# Side-chain swaps in a minibinder against a histidine phosphatase family protein

The target is a histidine phosphatase family protein from Actinomycetota.

Target sequence: MSRSAVIYLVRHSKAGERRVWTGEDIDRPLSKTGWKQSKAVAARLAKKQVTSLHSSPYVRCRQTLEPLGELLGLEVQEDKRLLEDEPFEPVLEMLTDVPDGAVLCSHGDIIPAVIQALVRRGMEVETPPDWRKASVWVLRRKGDRITKGKVWPPPTLSAKSVKNAKK

Starting binder sequence: NEYDFLTPEEYAEMRERVGAEIADELETGDGRASARLDTPDAIEAYAQKLMSYWAAWLRQLKAR

Folding the sequences together gives this model.
Amino acid sequence: MSRSAVIYLVRHSKAGERRVWTGEDIDRPLSKTGWKQSKAVAARLAKKQVTSLHSSPYVRCRQTLEPLGELLGLEVQEDKRLLEDEPFEPVLEMLTDVPDGAVLCSHGDIIPAVIQALVRRGMEVETPPDWRKASVWVLRRKGDRITKGKVWPPPTLSAKSVKNAKK
Amino acid sequence: NEYDFLTPEEYAEMRERVGAEIADELETGDGRASARLDTPDAIEAYAQKLMSYWAAWLRQLKAR
């Protein structure tokens, strides 16, 4: 019997500029814009049946999921399979193993590699692709296969306090 | 030309979107992708990869 589930794969939001960051890259935090993006992503995901939060150990990835964790009362769990500059294949295994409604936050090298591997395995892409920071890939899992994917583009942010519609 | 199946409007939209994605990668110099986009050749190769993803999606859409 095949079960249907939705898994979310998020690229971390905008970080502070690397050229002026003097610490270790793993500790480079979100920019002000990145925090706004993360809050907007959290508001949209909070309306879904989200069950668990998994982040690369990079501070910017943890911070991307932090607003959602606060909204839902969920711990952001670190998982080294989501690290930047590592093989993407463990993430493919993770996608079959995580609970229904899991949210995974990773990096700009990992996410395209994972998505293209899923496409090679037969995943249908329902929207134009988007790889930008704060994009959310919405992956439909049936049994042990990811059968469909679509992407929410980064949230549109206003200079005023009025938030854009999420749909 | 491998993009001949696109209308002029589709081609323009693809170029605009790929440009926006490259700008996103370059904005903060973040991560591995930004470290790799430090020469004109690297930027062009990345642009070609992004265009190929867009075109593949449009081929799939047009086949339906």

All structures and outcomes described here are computed predictions, and none comes from an experiment.

## 1. A20G/D24N/E27Y

A20G/D24N/E27Y is predicted to impair binding severely relative to the starting design. Originally, binder Asp24 in the first helix forms a salt bridge with target Lys133, and Glu27 in the binder's loop forms another with target Lys14. The mutant cannot be placed reliably, so its contacts are unknown. Removing both charges is a plausible cause, and glycine at position 20 may also loosen the helix.

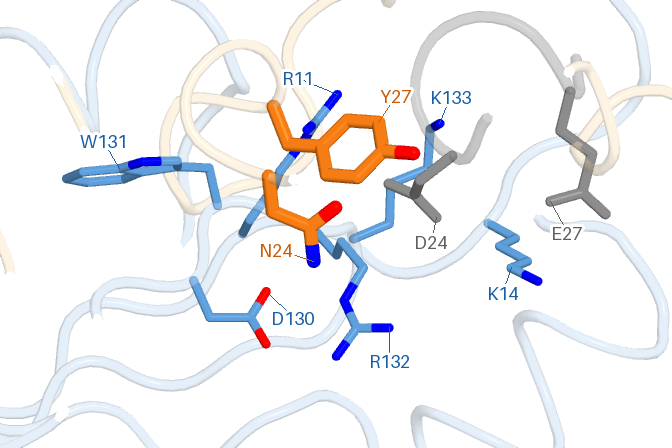
D24N and E27Y overlaid on the earlier pose near target Lys14 and Lys133, with old side chains gray, new ones orange and target residues blue. Here and below, any dashes link polar atoms that lie close in one sampled model; a bond that most other predictions lack is treated as absent in the text.

## 2. D30N/A35R

With D30N/A35R, computed binding goes up. The local contacts do not explain why: binder residue 30 gives up salt bridges to target Arg11 and Lys133, and the new Arg35 brings a like charge near that same Arg11. Compensation may come from the binder's first helix, where Glu21 gains a hydrogen bond to the backbone of target Trp131. This mutant becomes the working design.

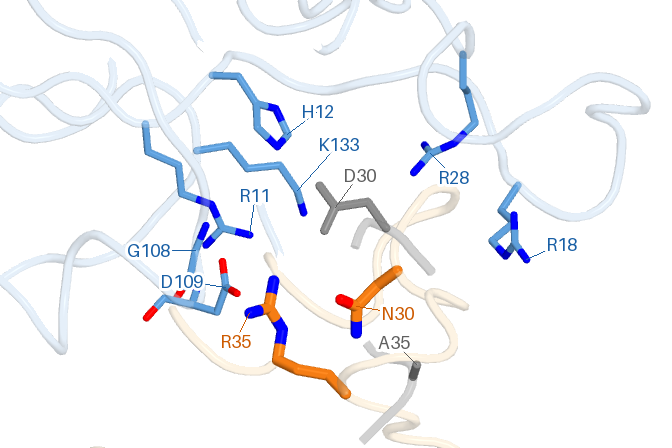
D30N and A35R with target Arg11, Arg18 and Lys133.

## 3. E21D/G29P/S34L

The E21D/G29P/S34L mutant is predicted to bind far more weakly than the working design. The binder's shorter Asp21 no longer reaches target Trp131 or Arg132, yet stays near the negative charge of target Asp130. In the binder's loop, Leu34 loses serine's hydrogen bond to target Asp85. Links to target Lys14 and Arg18 also disappear, perhaps because proline reshapes the loop.

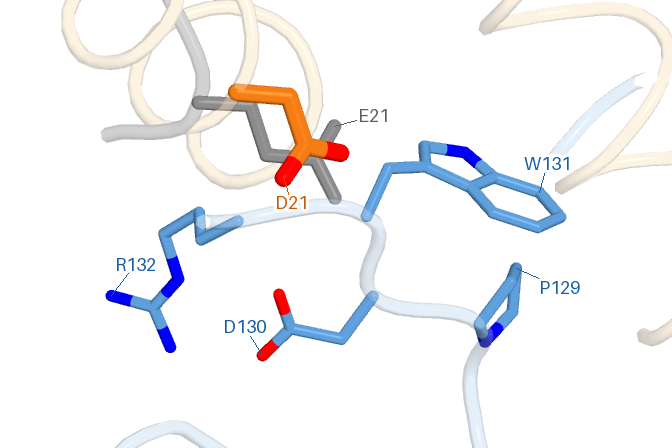
E21D beside target Asp130, Trp131 and Arg132.

## 4. E21F/G31T/Y53V

The predicted effect of E21F/G31T/Y53V is positive. Binder Phe21 lies against target Trp131 and Arg132, replacing an acid that sat near target Asp130. In the second helix, the compact Val53 keeps tyrosine's contacts with target Gln116 and Trp131 and trades Pro112 for Ile115 and Pro129. Binder Thr31 loses a backbone hydrogen bond to target Arg18.

The binder settles differently, with its Tyr46 hydrogen-bonded to the backbone of target Gly108 and its Lys49 against target Pro112. A closer nonpolar fit probably helps, though no swap can be credited alone. All three are carried forward.

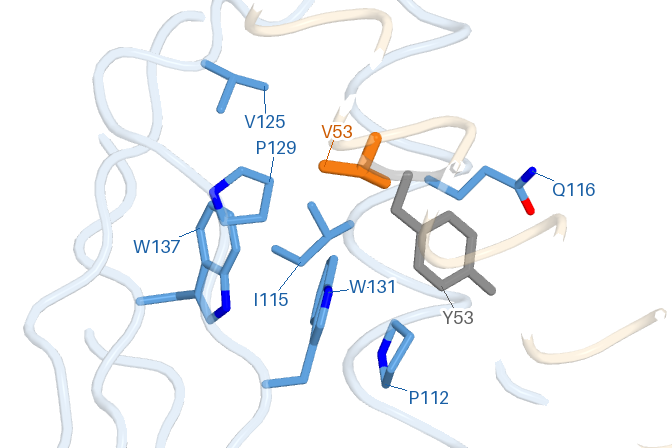
Y53V among target Ile115, Gln116, Pro129 and Trp131.

## 5. K49A/V53A/A56L

Computed binding goes down sharply with K49A/V53A/A56L, and no trustworthy complex emerges. In the working design, Lys49 and Val53 together cover target Pro112, Ala113, Ile115, Gln116, Pro129 and Trp131. Alanines would leave much of this surface uncovered, and a leucine at position 56, which previously only grazes target Val119, evidently cannot compensate.

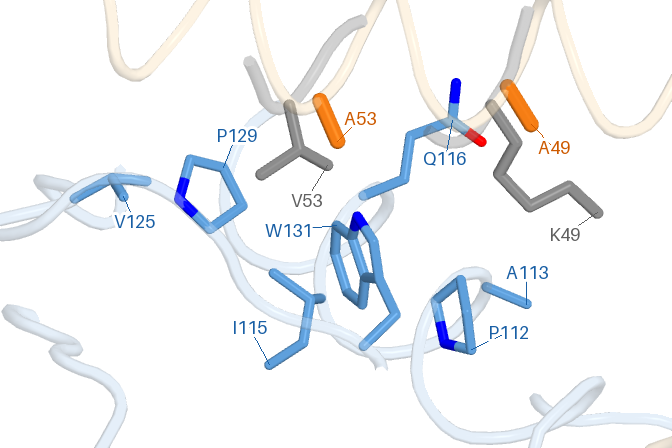
V53A and K49A overlaid on the earlier pose, with target Pro112, Gln116 and Trp131.

## 6. L50N/V53I

L50N/V53I has a strongly negative predicted effect. Binder Asn50 exchanges leucine's nonpolar contact with target Pro112 and Trp131 for a hydrogen bond to that tryptophan. Binder Ile53, although larger than valine, loses target Ile115 and Pro129. The binder moves and its Tyr46 hydrogen bond breaks, suggesting that this patch is sensitive to polarity, shape or both.

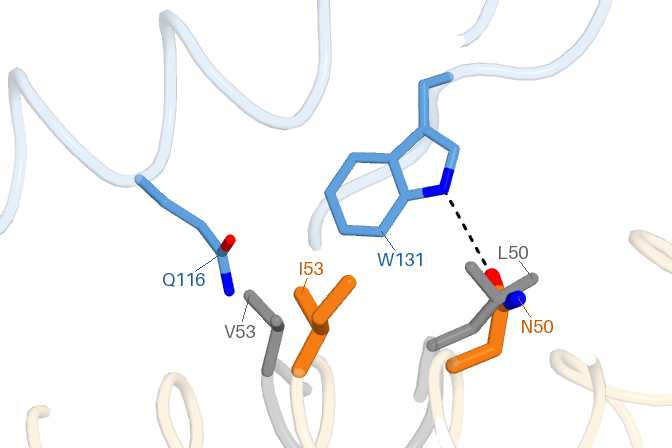
V53I and L50N near target Gln116 and Trp131, with the old binder overlaid on the new pose.

## 7. F21L/V53A

F21L/V53A is predicted to bind much more weakly, and its placement is too uncertain to assign contacts. Binder Phe21 and Val53 both touch target Trp131, from different helices. Shrinking them together probably strips away much of the packing around that ring.

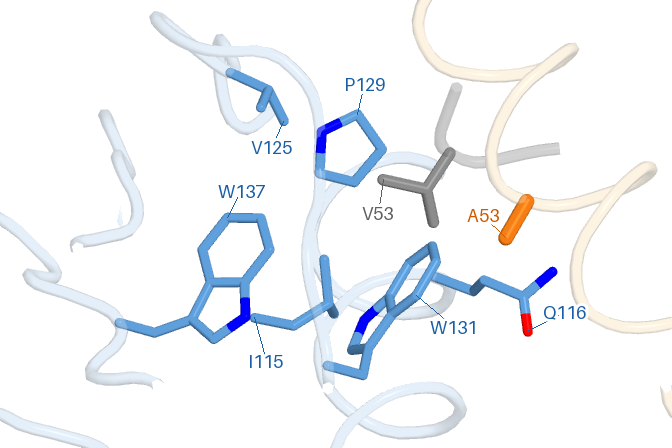
V53A with target Ile115, Pro129 and Trp131.

## 8. E27N/L50N/Q60M

With E27N/L50N/Q60M, computed binding drops steeply. Binder Asn27 loses a hydrogen bond to target Arg19, and Asn50 again bonds to target Trp131 while leaving Pro112. Binder Met60 rests on target Glu126 but cannot reproduce glutamine's hydrogen bond to the backbone of target Val125. Any of these losses could contribute.

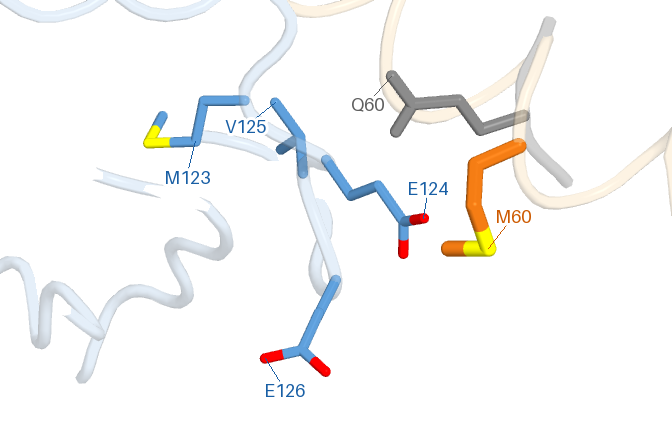
Q60M beside target Glu124, Val125 and Glu126.

## 9. N30D/S34P/W54E

N30D/S34P/W54E is predicted to improve binding. Binder positions 30 and 34, previously without stable partners, now both lean on target Arg18. The restored aspartate suits that positive neighbor, and proline may stiffen the loop. These gains seem to outweigh the loss of binder Trp54's packing against target Pro128 and Pro129, although glutamate's own contribution is unresolved. The working design takes all three swaps.

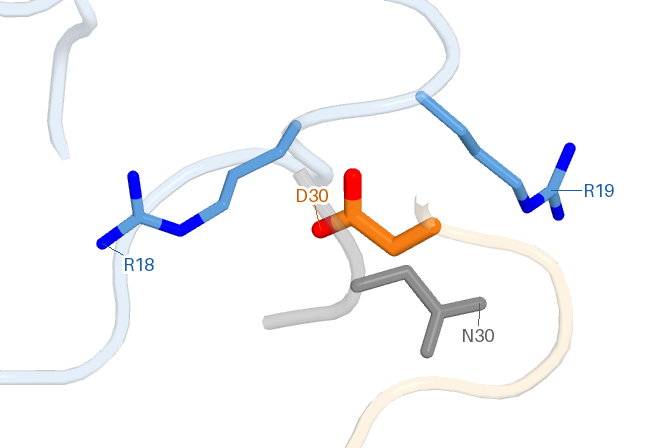
N30D next to target Arg18 and Arg19.

## 10. R32A/L50Y/Q60R

For R32A/L50Y/Q60R, the predicted effect is large and negative. Binder Arg32 hydrogen-bonds to the backbone of target Arg18 and Trp21, whereas alanine sits by target Glu84. Binder Arg60 gains a salt bridge to target Glu124 but drops the bond to target Val125, while Tyr50 keeps leucine's partners. The lost backbone bonds may matter more than the new charge pair.

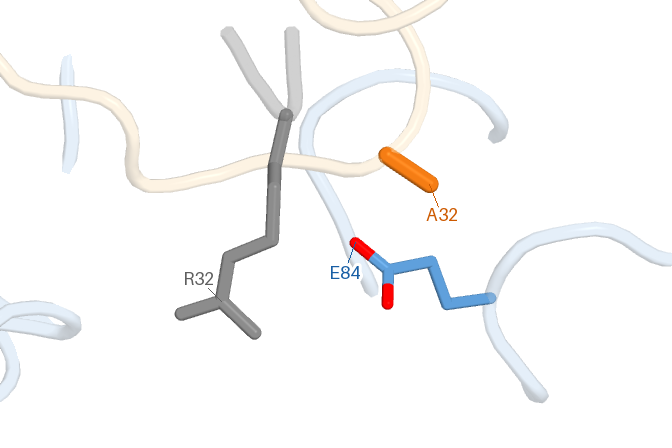
R32A near target Glu84, with the old binder overlaid on the new pose.

## 11. P34W/Q60Y

P34W/Q60Y is predicted to impair binding greatly. Despite its size, binder Trp34 makes less contact with target Arg18 than proline does. Binder Tyr60 touches target Val125 without bonding to its backbone. The binder also repositions, losing its Tyr46 bond and its Lys49 contacts with target Pro112 and Ala113, possibly to accommodate the added bulk.

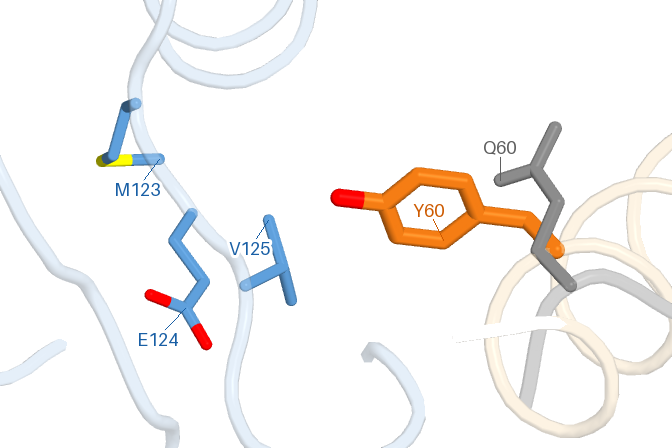
Q60Y near target Glu124 and Val125, with the old binder overlaid on the new pose.

## 12. E27D/R32Y

E27D/R32Y leaves computed binding essentially unchanged. Binder Glu27 has little contact to lose. Binder Tyr32 stays against target Arg18 without arginine's backbone hydrogen bonds, so those bonds appear dispensable, at least when a large side chain preserves the packing. Neither swap is kept.

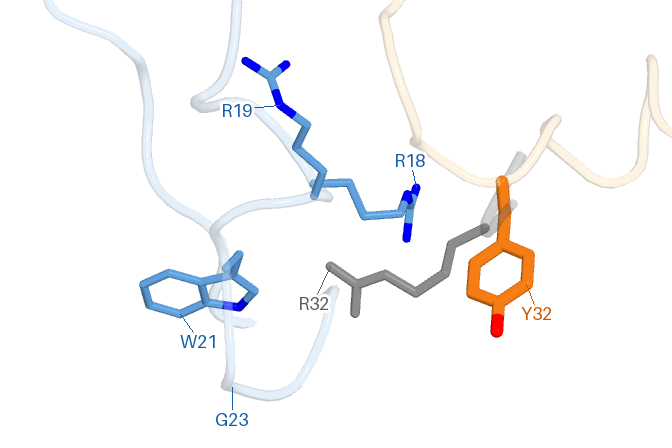
R32Y with target Arg18, Arg19 and Trp21.

## 13. E25A/K49R/L50A

The E25A/K49R/L50A mutant is predicted to bind far more weakly. Binder Ala25 forfeits the salt bridge to target Arg11, Ala50 falls short of target Pro112, and the binder's Tyr46 bond is lost. Binder Arg49 retains lysine's contacts and adds a hydrogen bond to target Gln116, making the two truncations the likelier causes.

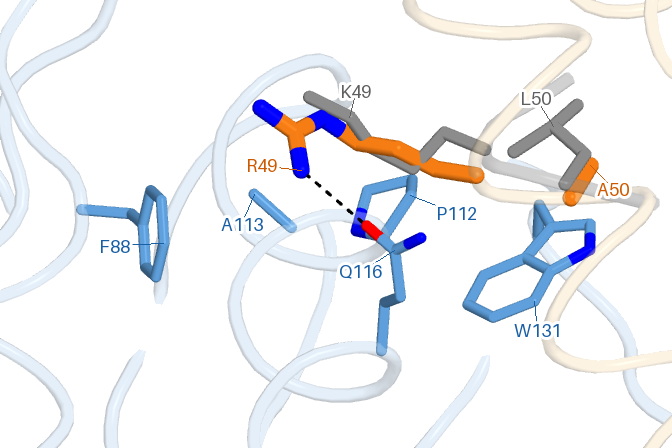
K49R and L50A with target Pro112, Gln116 and Trp131.

## 14. F21L/R32Q/Q60E

Computed binding falls a long way with F21L/R32Q/Q60E, and the complex has no dependable geometry. The swaps remove the binder's aromatic ring beside target Trp131, shorten its side chain at target Arg18, and put an acid where it could repel target Glu124. Their individual costs cannot be separated.

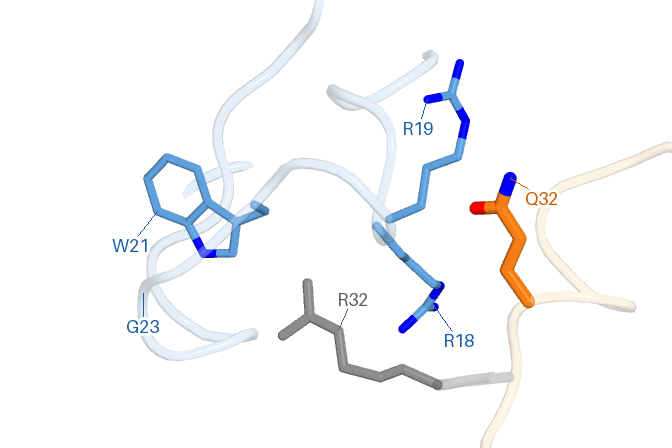
R32Q overlaid on the earlier pose, with target Arg18 and Trp21.

## 15. K49I/W57T

The predicted effect of K49I/W57T is roughly neutral. Binder Ile49 still meets target Pro112 and Gln116, suggesting that lysine contributes mainly through its carbon chain. Of target Val125, Thr127, Pro128 and Pro129, all covered by tryptophan, threonine retains only the last. New hydrogen bonds from the binder's loop to target Gly23 and Asp85 may offset this. The working design stays as it is.

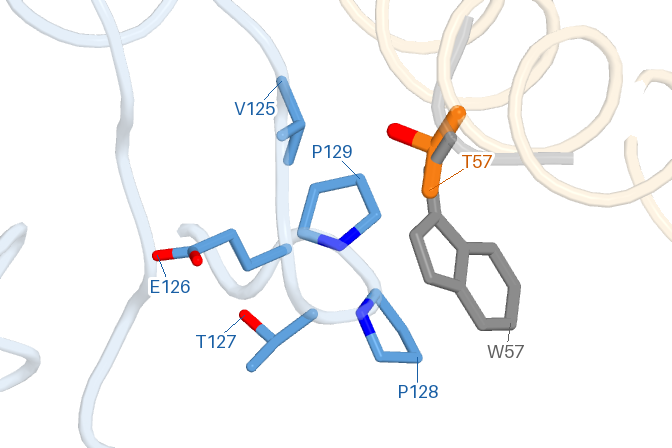
W57T alongside target Val125, Thr127, Pro128 and Pro129.

## 16. F21N/R36F/R64N

F21N/R36F/R64N is predicted to impair binding. The binder's small, polar Asn21 only brushes target Trp131 and Arg132. Binder Phe36 remains against target Gly108 and Asp109 but lacks arginine's salt bridge to target Glu84, and the binder's Tyr46 bond also goes. Binder Arg64 has scant contact beforehand, so its replacement probably matters least.

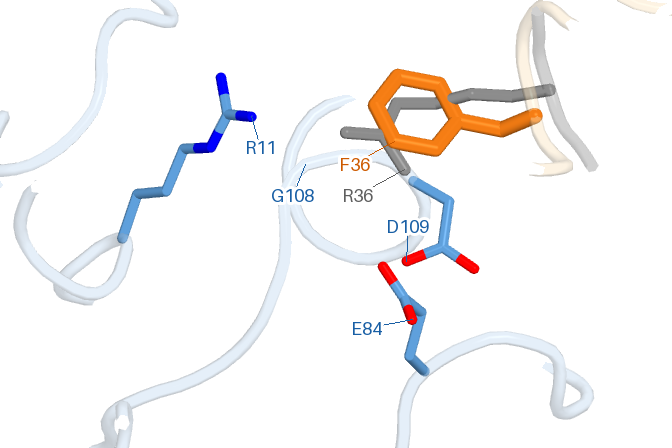
R36F among target Arg11, Glu84, Gly108 and Asp109.

## 17. D30A/R36K/K49R

With D30A/R36K/K49R, computed binding holds about steady. Binder Ala30 lets go of target Arg18, while Lys36 pairs with target Asp85 in place of Glu84. Binder Arg49 again adds a hydrogen bond to target Gln116. Both basic swaps preserve charge, which may explain the tolerance. None is carried forward.

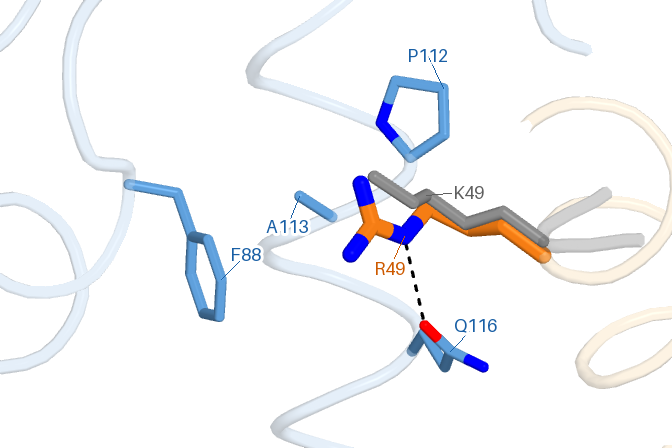
K49R beside target Pro112, Ala113 and Gln116.

## 18. L50M/W57V

L50M/W57V has a negative predicted effect. Binder Met50 keeps leucine's partners, while Val57 loses target Thr127 and Pro128 and picks up Trp131. The binder reseats, giving up contacts from its Phe21, Tyr46 and Lys49. Since threonine at position 57 is tolerated in mutant 15, this rearrangement is a better explanation than loss of the large ring alone.

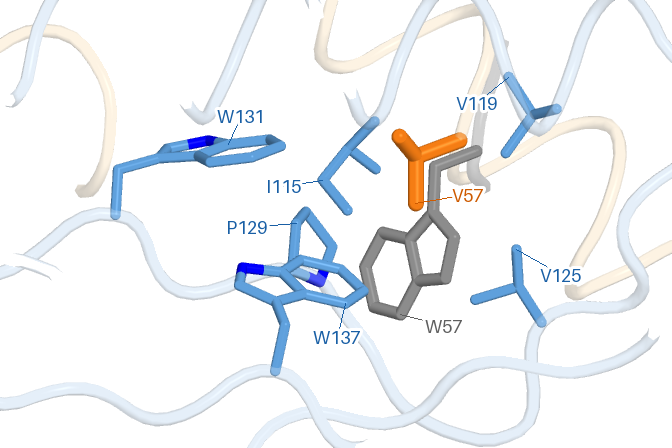
W57V near target Val125, Pro129 and Trp131, with the old binder overlaid on the new pose.

## 19. E25F/A56V

E25F/A56V is predicted to bind more weakly. Binder Phe25 reaches target Gly108, and Val56 makes fuller contact than alanine with target Val119. However, the salt bridge to target Arg11 is gone, as is binder Ser52's packing against target Gln116. Together with mutant 13, this suggests that position 25 benefits from a negative charge.

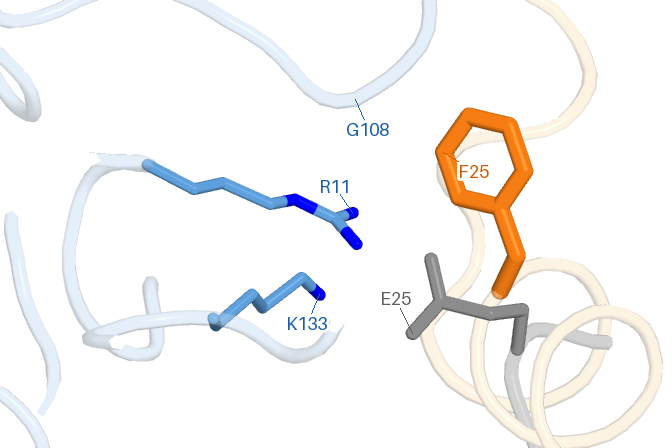
E25F with target Arg11, Gly108 and Lys133.

## What the predictions favor

The best design overall is mutant 9, which is predicted to bind far more tightly than the start and has a confidently modelled interface. Its net changes are E21F/G31T/S34P/A35R/Y53V/W54E.

Final binder sequence: NEYDFLTPEEYAEMRERVGAFIADELETGDTRAPRRLDTPDAIEAYAQKLMSVEAAWLRQLKAR

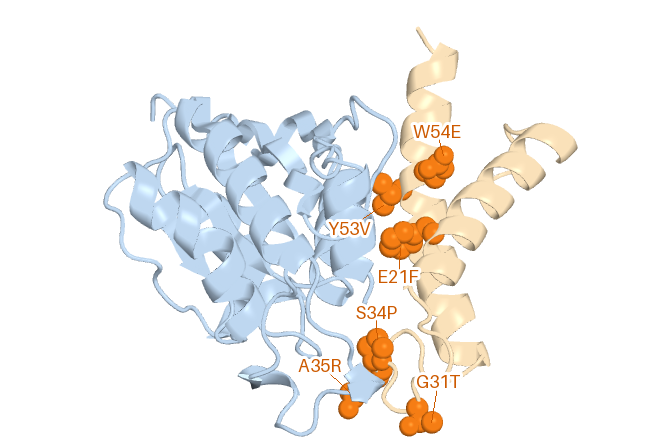
The final complex, with the target pale blue, the binder pale orange and side chains that differ from the start as orange spheres.

Because every mutant combines swaps, preferences at single positions are inferences. The predictions chiefly favor a fitted nonpolar cluster around target Trp131, Pro112, Ile115 and Pro129, with phenylalanine at binder position 21, leucine at 50 and valine at 53. They also favor an orientation that lets binder Tyr46 bond to the backbone of target Gly108, since every mutant seen to lose that bond fares worse.

Around this core, the preferred binder residues are glutamate at 25 for target Arg11, glutamine at 60 for the backbone of target Val125, and a positive side chain at 36 for target Glu84 or Asp85. The loop does well resting on target Arg18, with arginine or tyrosine at 32 and proline at 34. Binder position 49 accepts lysine, arginine or isoleucine, and positions 30 and 57 allow some variation.

The changes to avoid are shrinking the nonpolar cluster or making it polar, replacing binder Gln60, and trading the salt bridges at binder positions 25 and 36 for aromatic bulk.